Substitutions in a minibinder against ribonuclease VapC

The starting design is a 66-residue minibinder that lays its second helix across ribonuclease VapC from Hyphomicrobiales. All structures and outcomes here are predictions, untested by experiment.

Target: MTGYLLDENVLREFSPRGNANVRKWIAGVDDAELRLSVATLFEKRRGAEMLKRRDPERAAAIIRGIANLEKAFADRILPVDATVVEEWTRLLGAKNKDRWDLALAATARVHRLVLVTRNIKDFEGRGTRLLNPFTDPPERIEP

Starting design: MYTKEEIKKLAKSPRMADRMTAILAFEEYDAAVDDASSSSGGLSKEEREEFERYRKELEEIYKEAQ

Structure prediction before any mutation:
Amino acid sequence: MTGYLLDENVLREFSPRGNANVRKWIAGVDDAELRLSVATLFEKRRGAEMLKRRDPERAAAIIRGIANLEKAFADRILPVDATVVEEWTRLLGAKNKDRWDLALAATARVHRLVLVTRNIKDFEGRGTRLLNPFTDPPERIEP
Amino acid sequence: MYTKEEIKKLAKSPRMADRMTAILAFEEYDAAVDDASSSSGGLSKEEREEFERYRKELEEIYKEAQ
């Protein structure tokens, strides 16, 4: 069974104004196949923090949405644990700037998941299975 | 854009993707409930009460899913 790890950009497209191709893809995905990472939720939480001064009501709604995702899908949210950090370090190499997106790639490799992202180019050549659902048909990369 | 009825249906769906969609679609309405003292684009009193009941219902659904 193939599992899918969603990045924040893909998760964002679940909203009513989301990309039609992403919505079409997600409609065909089996429940057992979906995973999130704390790294996915970190990006969403960061966005709410940045919005807090300007639009506190929306920031609070986003934070409640994150809490609801955590409550409803706790068994599907993968941690950035020591094993993932070790793999993340390998992917970063000797010298790189901070790459949160590589934490997602590391998580996908450790858990044998397909990383679902618009930014396939950012992950090519790192041995991660990739799917871009923003195209029709979805673009896939195998290592 | 999803309507309230569509969000309600999605929230009760056996499909995880539908329940995730409901959570994310509801964020916009949730912000509007808290911003009800602001009249422009705001909710009527009846609409706000309905959304507050719905927020509570969703929270209970999500607690049971743990």

Binder Met16, Met20, Ile23 and Leu24 cover a hydrophobic patch that includes target Leu11, Phe14, Leu69 and Phe73. Further along, binder Glu27, Glu28, Asp30 and Asp34 form salt bridges with target Lys44, Arg17 and Arg64, while the third helix rests Tyr62 on target Asn68. Each mutant is built on and compared with the incumbent, the best design so far.

Y62F is computed to be highly favorable and becomes the incumbent. Both rings lie against target Asn68, and binder Gln66 loses contact with target Lys71. The site may disfavor a hydroxyl, but the contacts do not explain so large a gain.

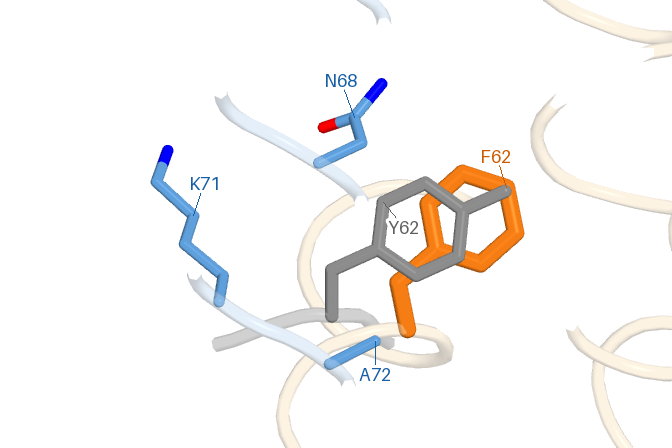
Y62F beside target Asn68, Lys71 and Ala72, with the old side chain gray, the new one orange and target residues blue. Each close-up shows one of several predicted models, with close polar atoms joined by dashes; some don't hold up in repeat predictions, and the text doesn't count them.

With D34S the modelled interface improves, and the substitution is kept. Serine still touches target Glu57 and replaces the salt bridge to target Arg64 with a hydrogen bond. Removing a negative charge beside the glutamate probably outweighs the lost ion pair.

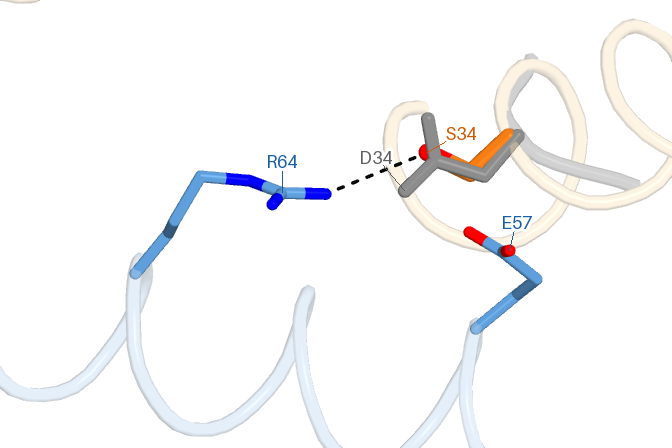
D34S with target Glu57 and Arg64.

The A17I and E27K mutant underperforms severely in silico and is dropped. Binder Ala17 had a backbone hydrogen bond to target Asp31, and binder Glu27 paired with target Lys44. The mutant cannot be placed reliably, so crowding by isoleucine and repulsion between lysines remain conjectures.

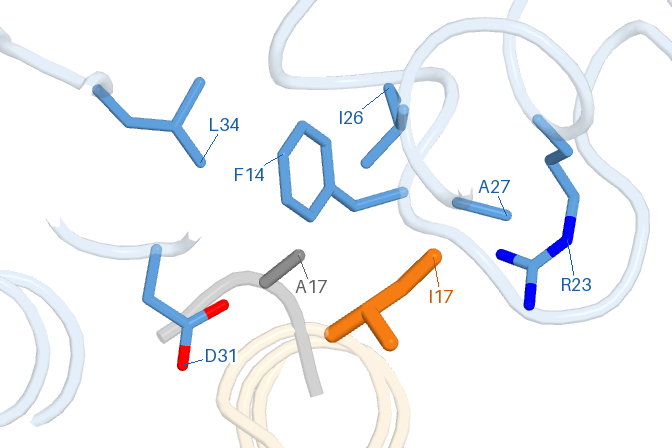
A17I among target Phe14, Ile26 and Asp31.

M20I with D35S is expected to give a stronger binder, and both are carried forward. Binder Ile20 keeps target Phe14 and Phe73, exchanging target Leu6 and Leu36 for Leu11. Binder Ser35 removes a negative charge near target Asp55. Either better packing or reduced repulsion could be responsible.

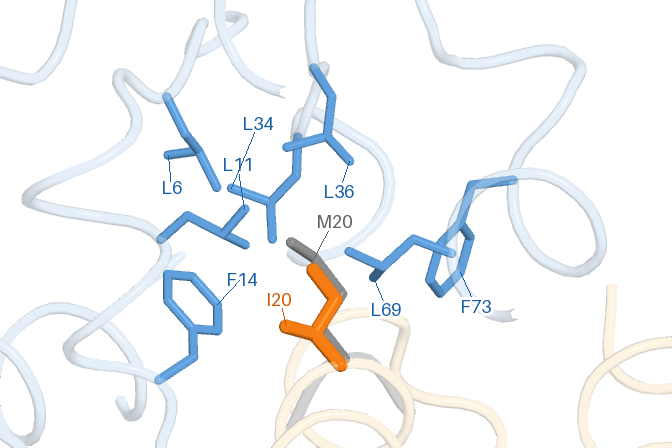
M20I among target Leu6, Leu11, Phe14, Leu36 and Phe73.

E27I leaves the modelled interface about as good as before and is not adopted. Isoleucine forfeits the salt bridge to target Lys44 but keeps target Ile62 and adds Gly65, suggesting that nonpolar packing can compensate for the charge.

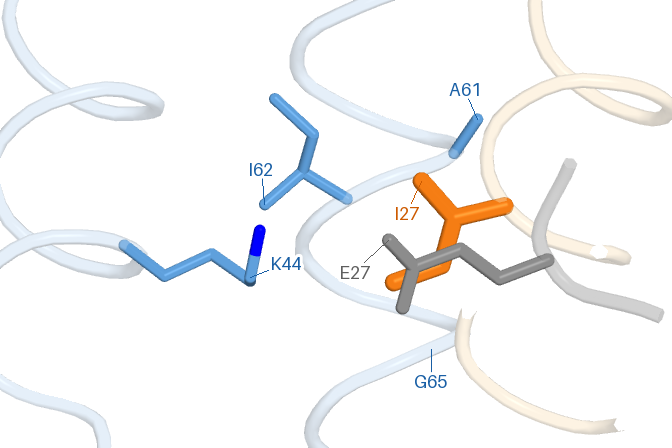
E27I near target Lys44, Ile62 and Gly65.

F26L is computed to be neutral, so the incumbent stands. Either side chain only grazes target Asn68, which may be why the ring is dispensable.

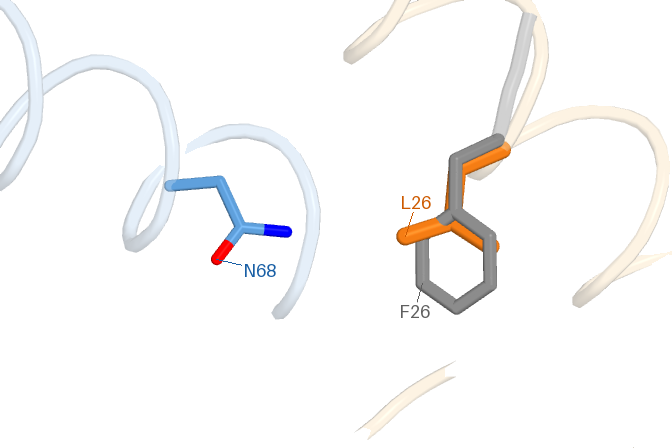
F26L beside target Asn68.

Under E27Y the modelled interface deteriorates sharply. Tyrosine leaves target Lys44 and Ile62 for Arg64, Gly65 and Asn68, hydrogen bonding to the last. The ring seems too bulky for the original site, and its new contacts apparently do not repay the move.

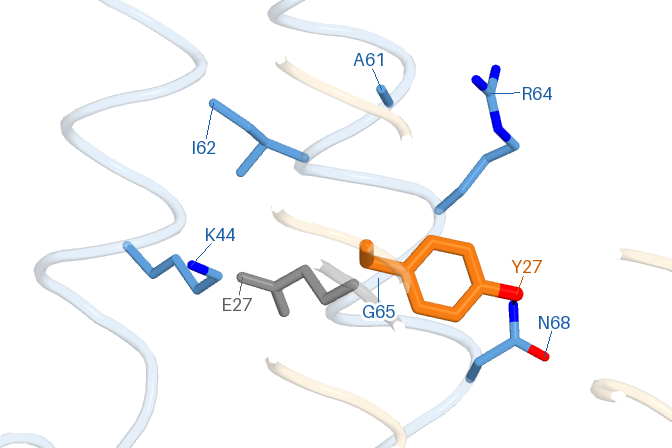
E27Y with target Lys44, Ile62, Arg64 and Asn68.

I20H is computed to be highly unfavorable. Histidine retains target Leu11, Phe14 and Phe73 and adds Leu69, but burying a polar ring among them is probably costly. Binder Glu27 also loses its salt bridge to target Lys44.

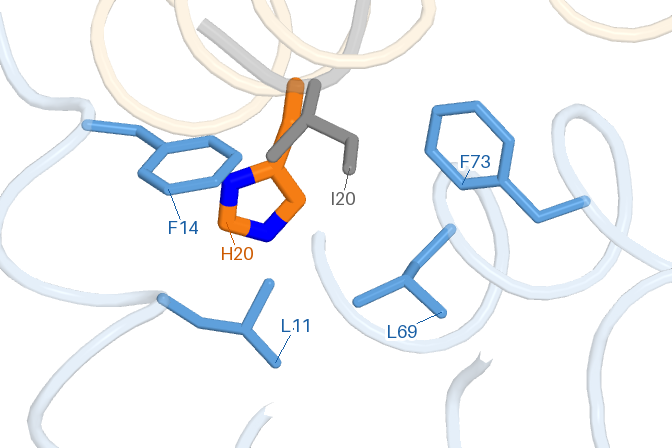
I20H among target Leu11, Phe14, Leu69 and Phe73.

I23Y with L24T is expected to make a much weaker binder. Binder Ile23 had rested on target Gly65, Asn68 and Leu69, and binder Leu24 on target Phe14 and Ser15. No dependable binding geometry emerges for the mutant. Excess bulk at the first site or lost hydrophobic surface at the second could be the cause.

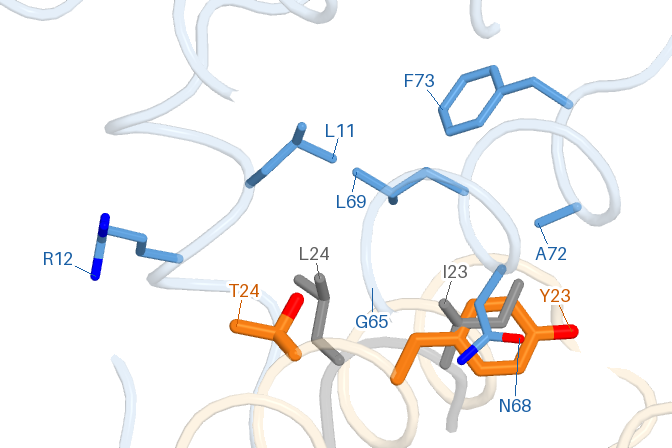
I23Y and L24T near target Leu11, Gly65, Asn68 and Leu69.

The P14D and R15E mutant underperforms in silico. Binder position 14 stays at the fringe of target Asp31. Binder Arg15 had hydrogen bonded to the backbone of target Ile26 and Val29, whereas glutamate loses those bonds and brings a like charge near target Asp31. Repulsion is plausible, though neither substitution is isolated.

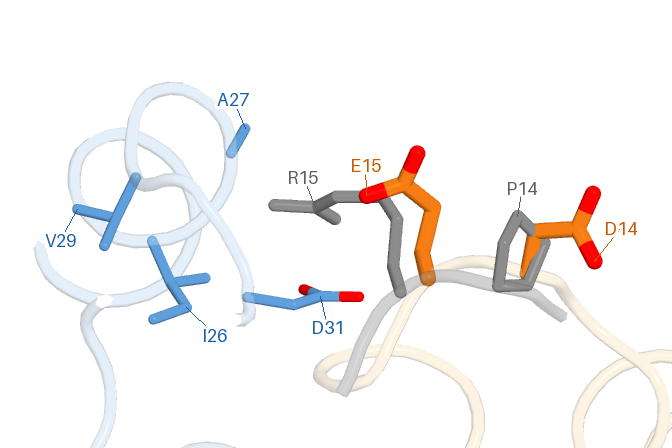
P14D and R15E with target Ile26, Val29 and Asp31.

Combining S38H and F62W is computed to be unfavorable. Binder His38 hydrogen bonds to target Glu57, which serine scarcely reached, and binder Trp62 spreads from target Asn68 onto Ala72. Binder Ile23 loses target Gly65, but the contacts mostly grow and do not readily explain the decline.

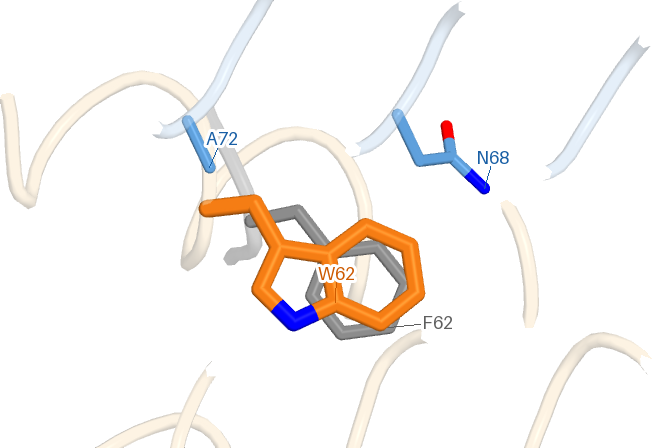
F62W beside target Asn68 and Ala72.

With E27D and R55A together, the modelled interface deteriorates greatly. The shorter aspartate keeps the salt bridge to target Lys44 but no longer reaches target Ile62. Alanine removes both a like charge and a packing contact at target Arg64. Lost packing at either site may be to blame.

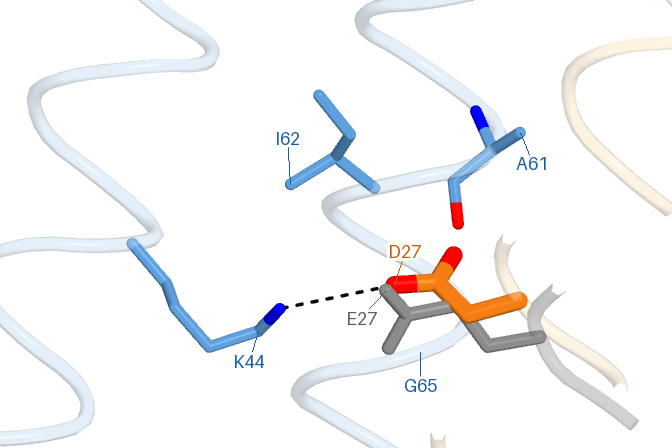
E27D near target Lys44 and Ile62.

The I20V mutant is expected to be a weaker binder. Valine, one carbon smaller, holds target Phe14 and Phe73 but loses Leu11, and binder Arg19 and Ile23 also shed contacts. The hydrophobic pocket appears underfilled.

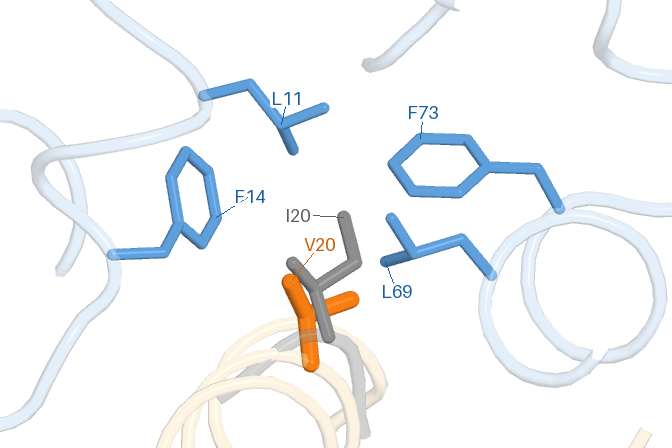
I20V among target Leu11, Phe14 and Phe73.

M16F paired with E59R underperforms the incumbent in silico. Phenylalanine keeps target Leu34, Phe73 and Arg76 and touches Asp31, but loses Leu36, and the backbone hydrogen bonds from binder positions 16 and 17 to target Asp31 disappear. Binder position 59 only skims target Asn68 either way, making M16F the likelier, though unproven, cause.

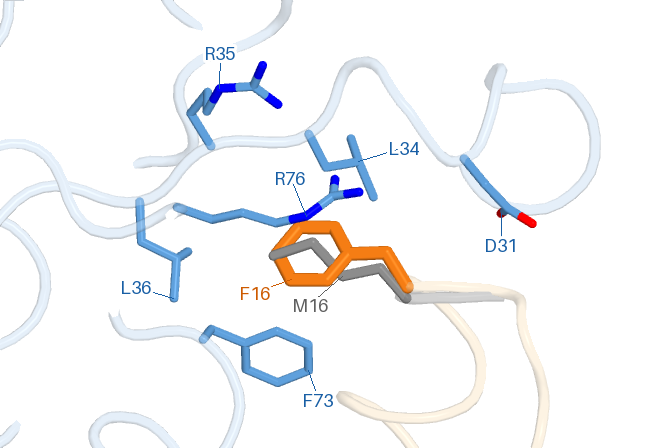
M16F with target Asp31, Leu34, Leu36, Phe73 and Arg76.

E59L with F62N is computed to be strongly unfavorable. Binder position 59 again hardly meets the target, while binder Asn62 touches target Ala72 in place of Asn68. Losing the nonpolar ring is a reasonable explanation, consistent with Y62F, although the leucine may contribute.

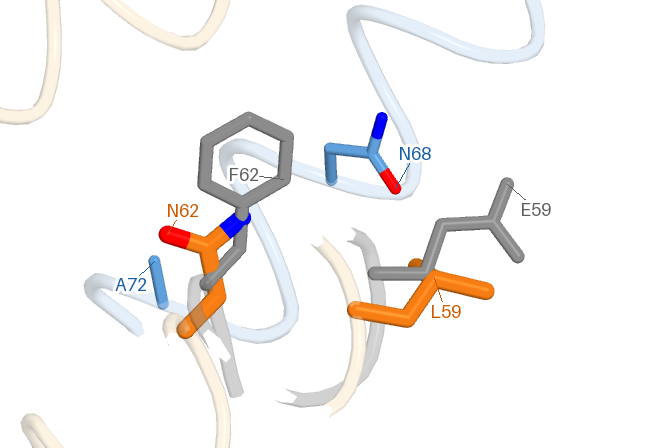
E59L and F62N near target Asn68 and Ala72.

R15K performs on a par with the incumbent in silico and is not retained. Lysine gives up the hydrogen bonds to the backbone of target Ile26 and Val29 and merely brushes target Ala27 and Asp31. Those bonds seem expendable, at least while the positive charge remains.

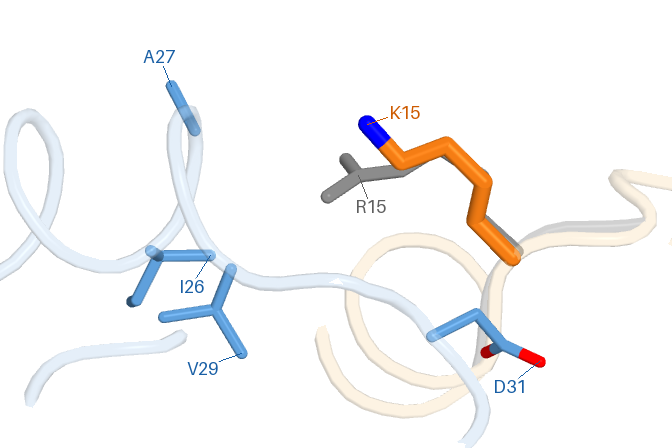
R15K with target Ile26, Ala27, Val29 and Asp31.

M16H makes no appreciable computed difference, and methionine stays. Histidine loses target Leu34 and Leu36 but preserves the backbone bond to target Asp31 and adds side-chain hydrogen bonds to target Asp31 and Arg76. At this edge of the patch, polar contacts can apparently replace some packing.

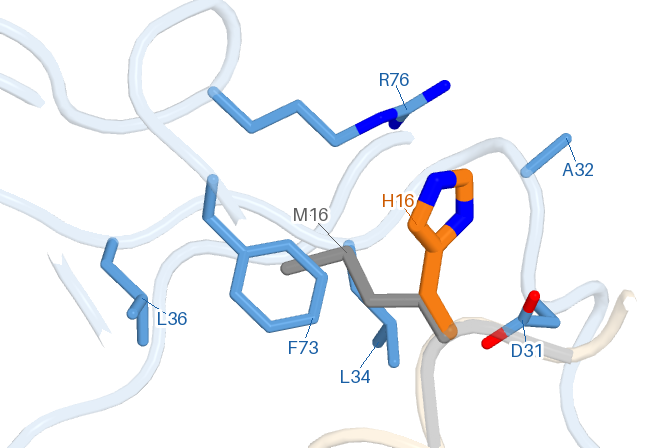
M16H among target Asp31, Leu34, Phe73 and Arg76.

The R19Y and L24H mutant is expected to be a far weaker binder. Binder Tyr19 extends from target Phe73 to Asn68, Leu69 and Ala72, and binder His24 adds hydrogen bonds to target Lys44 and the Phe14 backbone. However, binder Ile20 loses target Phe73, and binder Ile23 loses target Asn68. One or both rings may disturb the central packing.

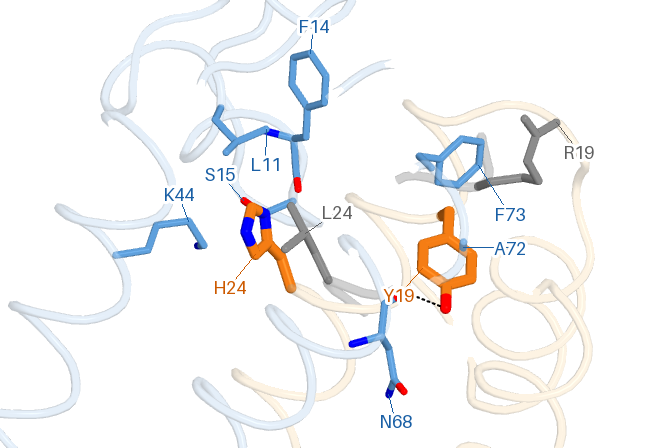
R19Y and L24H near target Phe14, Lys44, Asn68 and Phe73.

The best design overall carries M20I, D34S, D35S and Y62F. It far outperforms the start in silico, and its interface is predicted with confidence.

Final design: MYTKEEIKKLAKSPRMADRITAILAFEEYDAAVSSASSSSGGLSKEEREEFERYRKELEEIFKEAQ

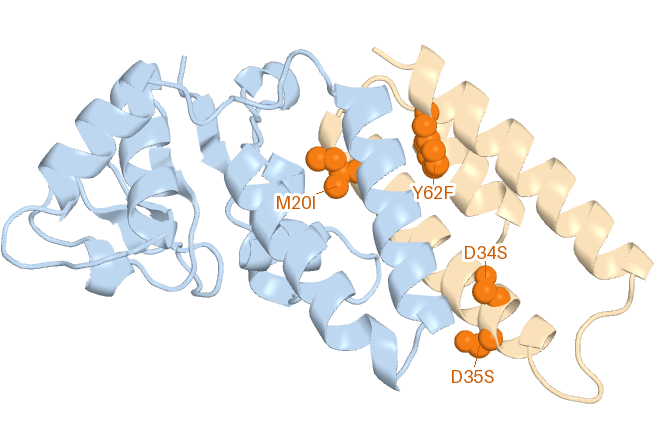
The final complex, with the target pale blue, the binder pale orange and side chains that differ from the start as orange spheres.

The predictions favor a helix that presents aliphatic side chains at binder positions 20, 23 and 24 to the target's hydrophobic patch. The evidence is clearest at position 20, where isoleucine surpasses both the smaller valine and the polar histidine; positions 23 and 24 change only in double mutants. On the binder's third helix, position 62 does best with phenylalanine against target Asn68.

Binder position 27 accepts glutamate or isoleucine, both of which reach target Ile62. Binder position 16 accepts methionine or histidine, both of which keep the backbone bond to target Asp31, and neighboring position 15 takes arginine or lysine. Small neutral residues suit binder positions 34 and 35. The models argue against acidic side chains near target Asp31, Asp55 and Glu57, and against bulky or polar rings at the center of the interface, even when they add hydrogen bonds.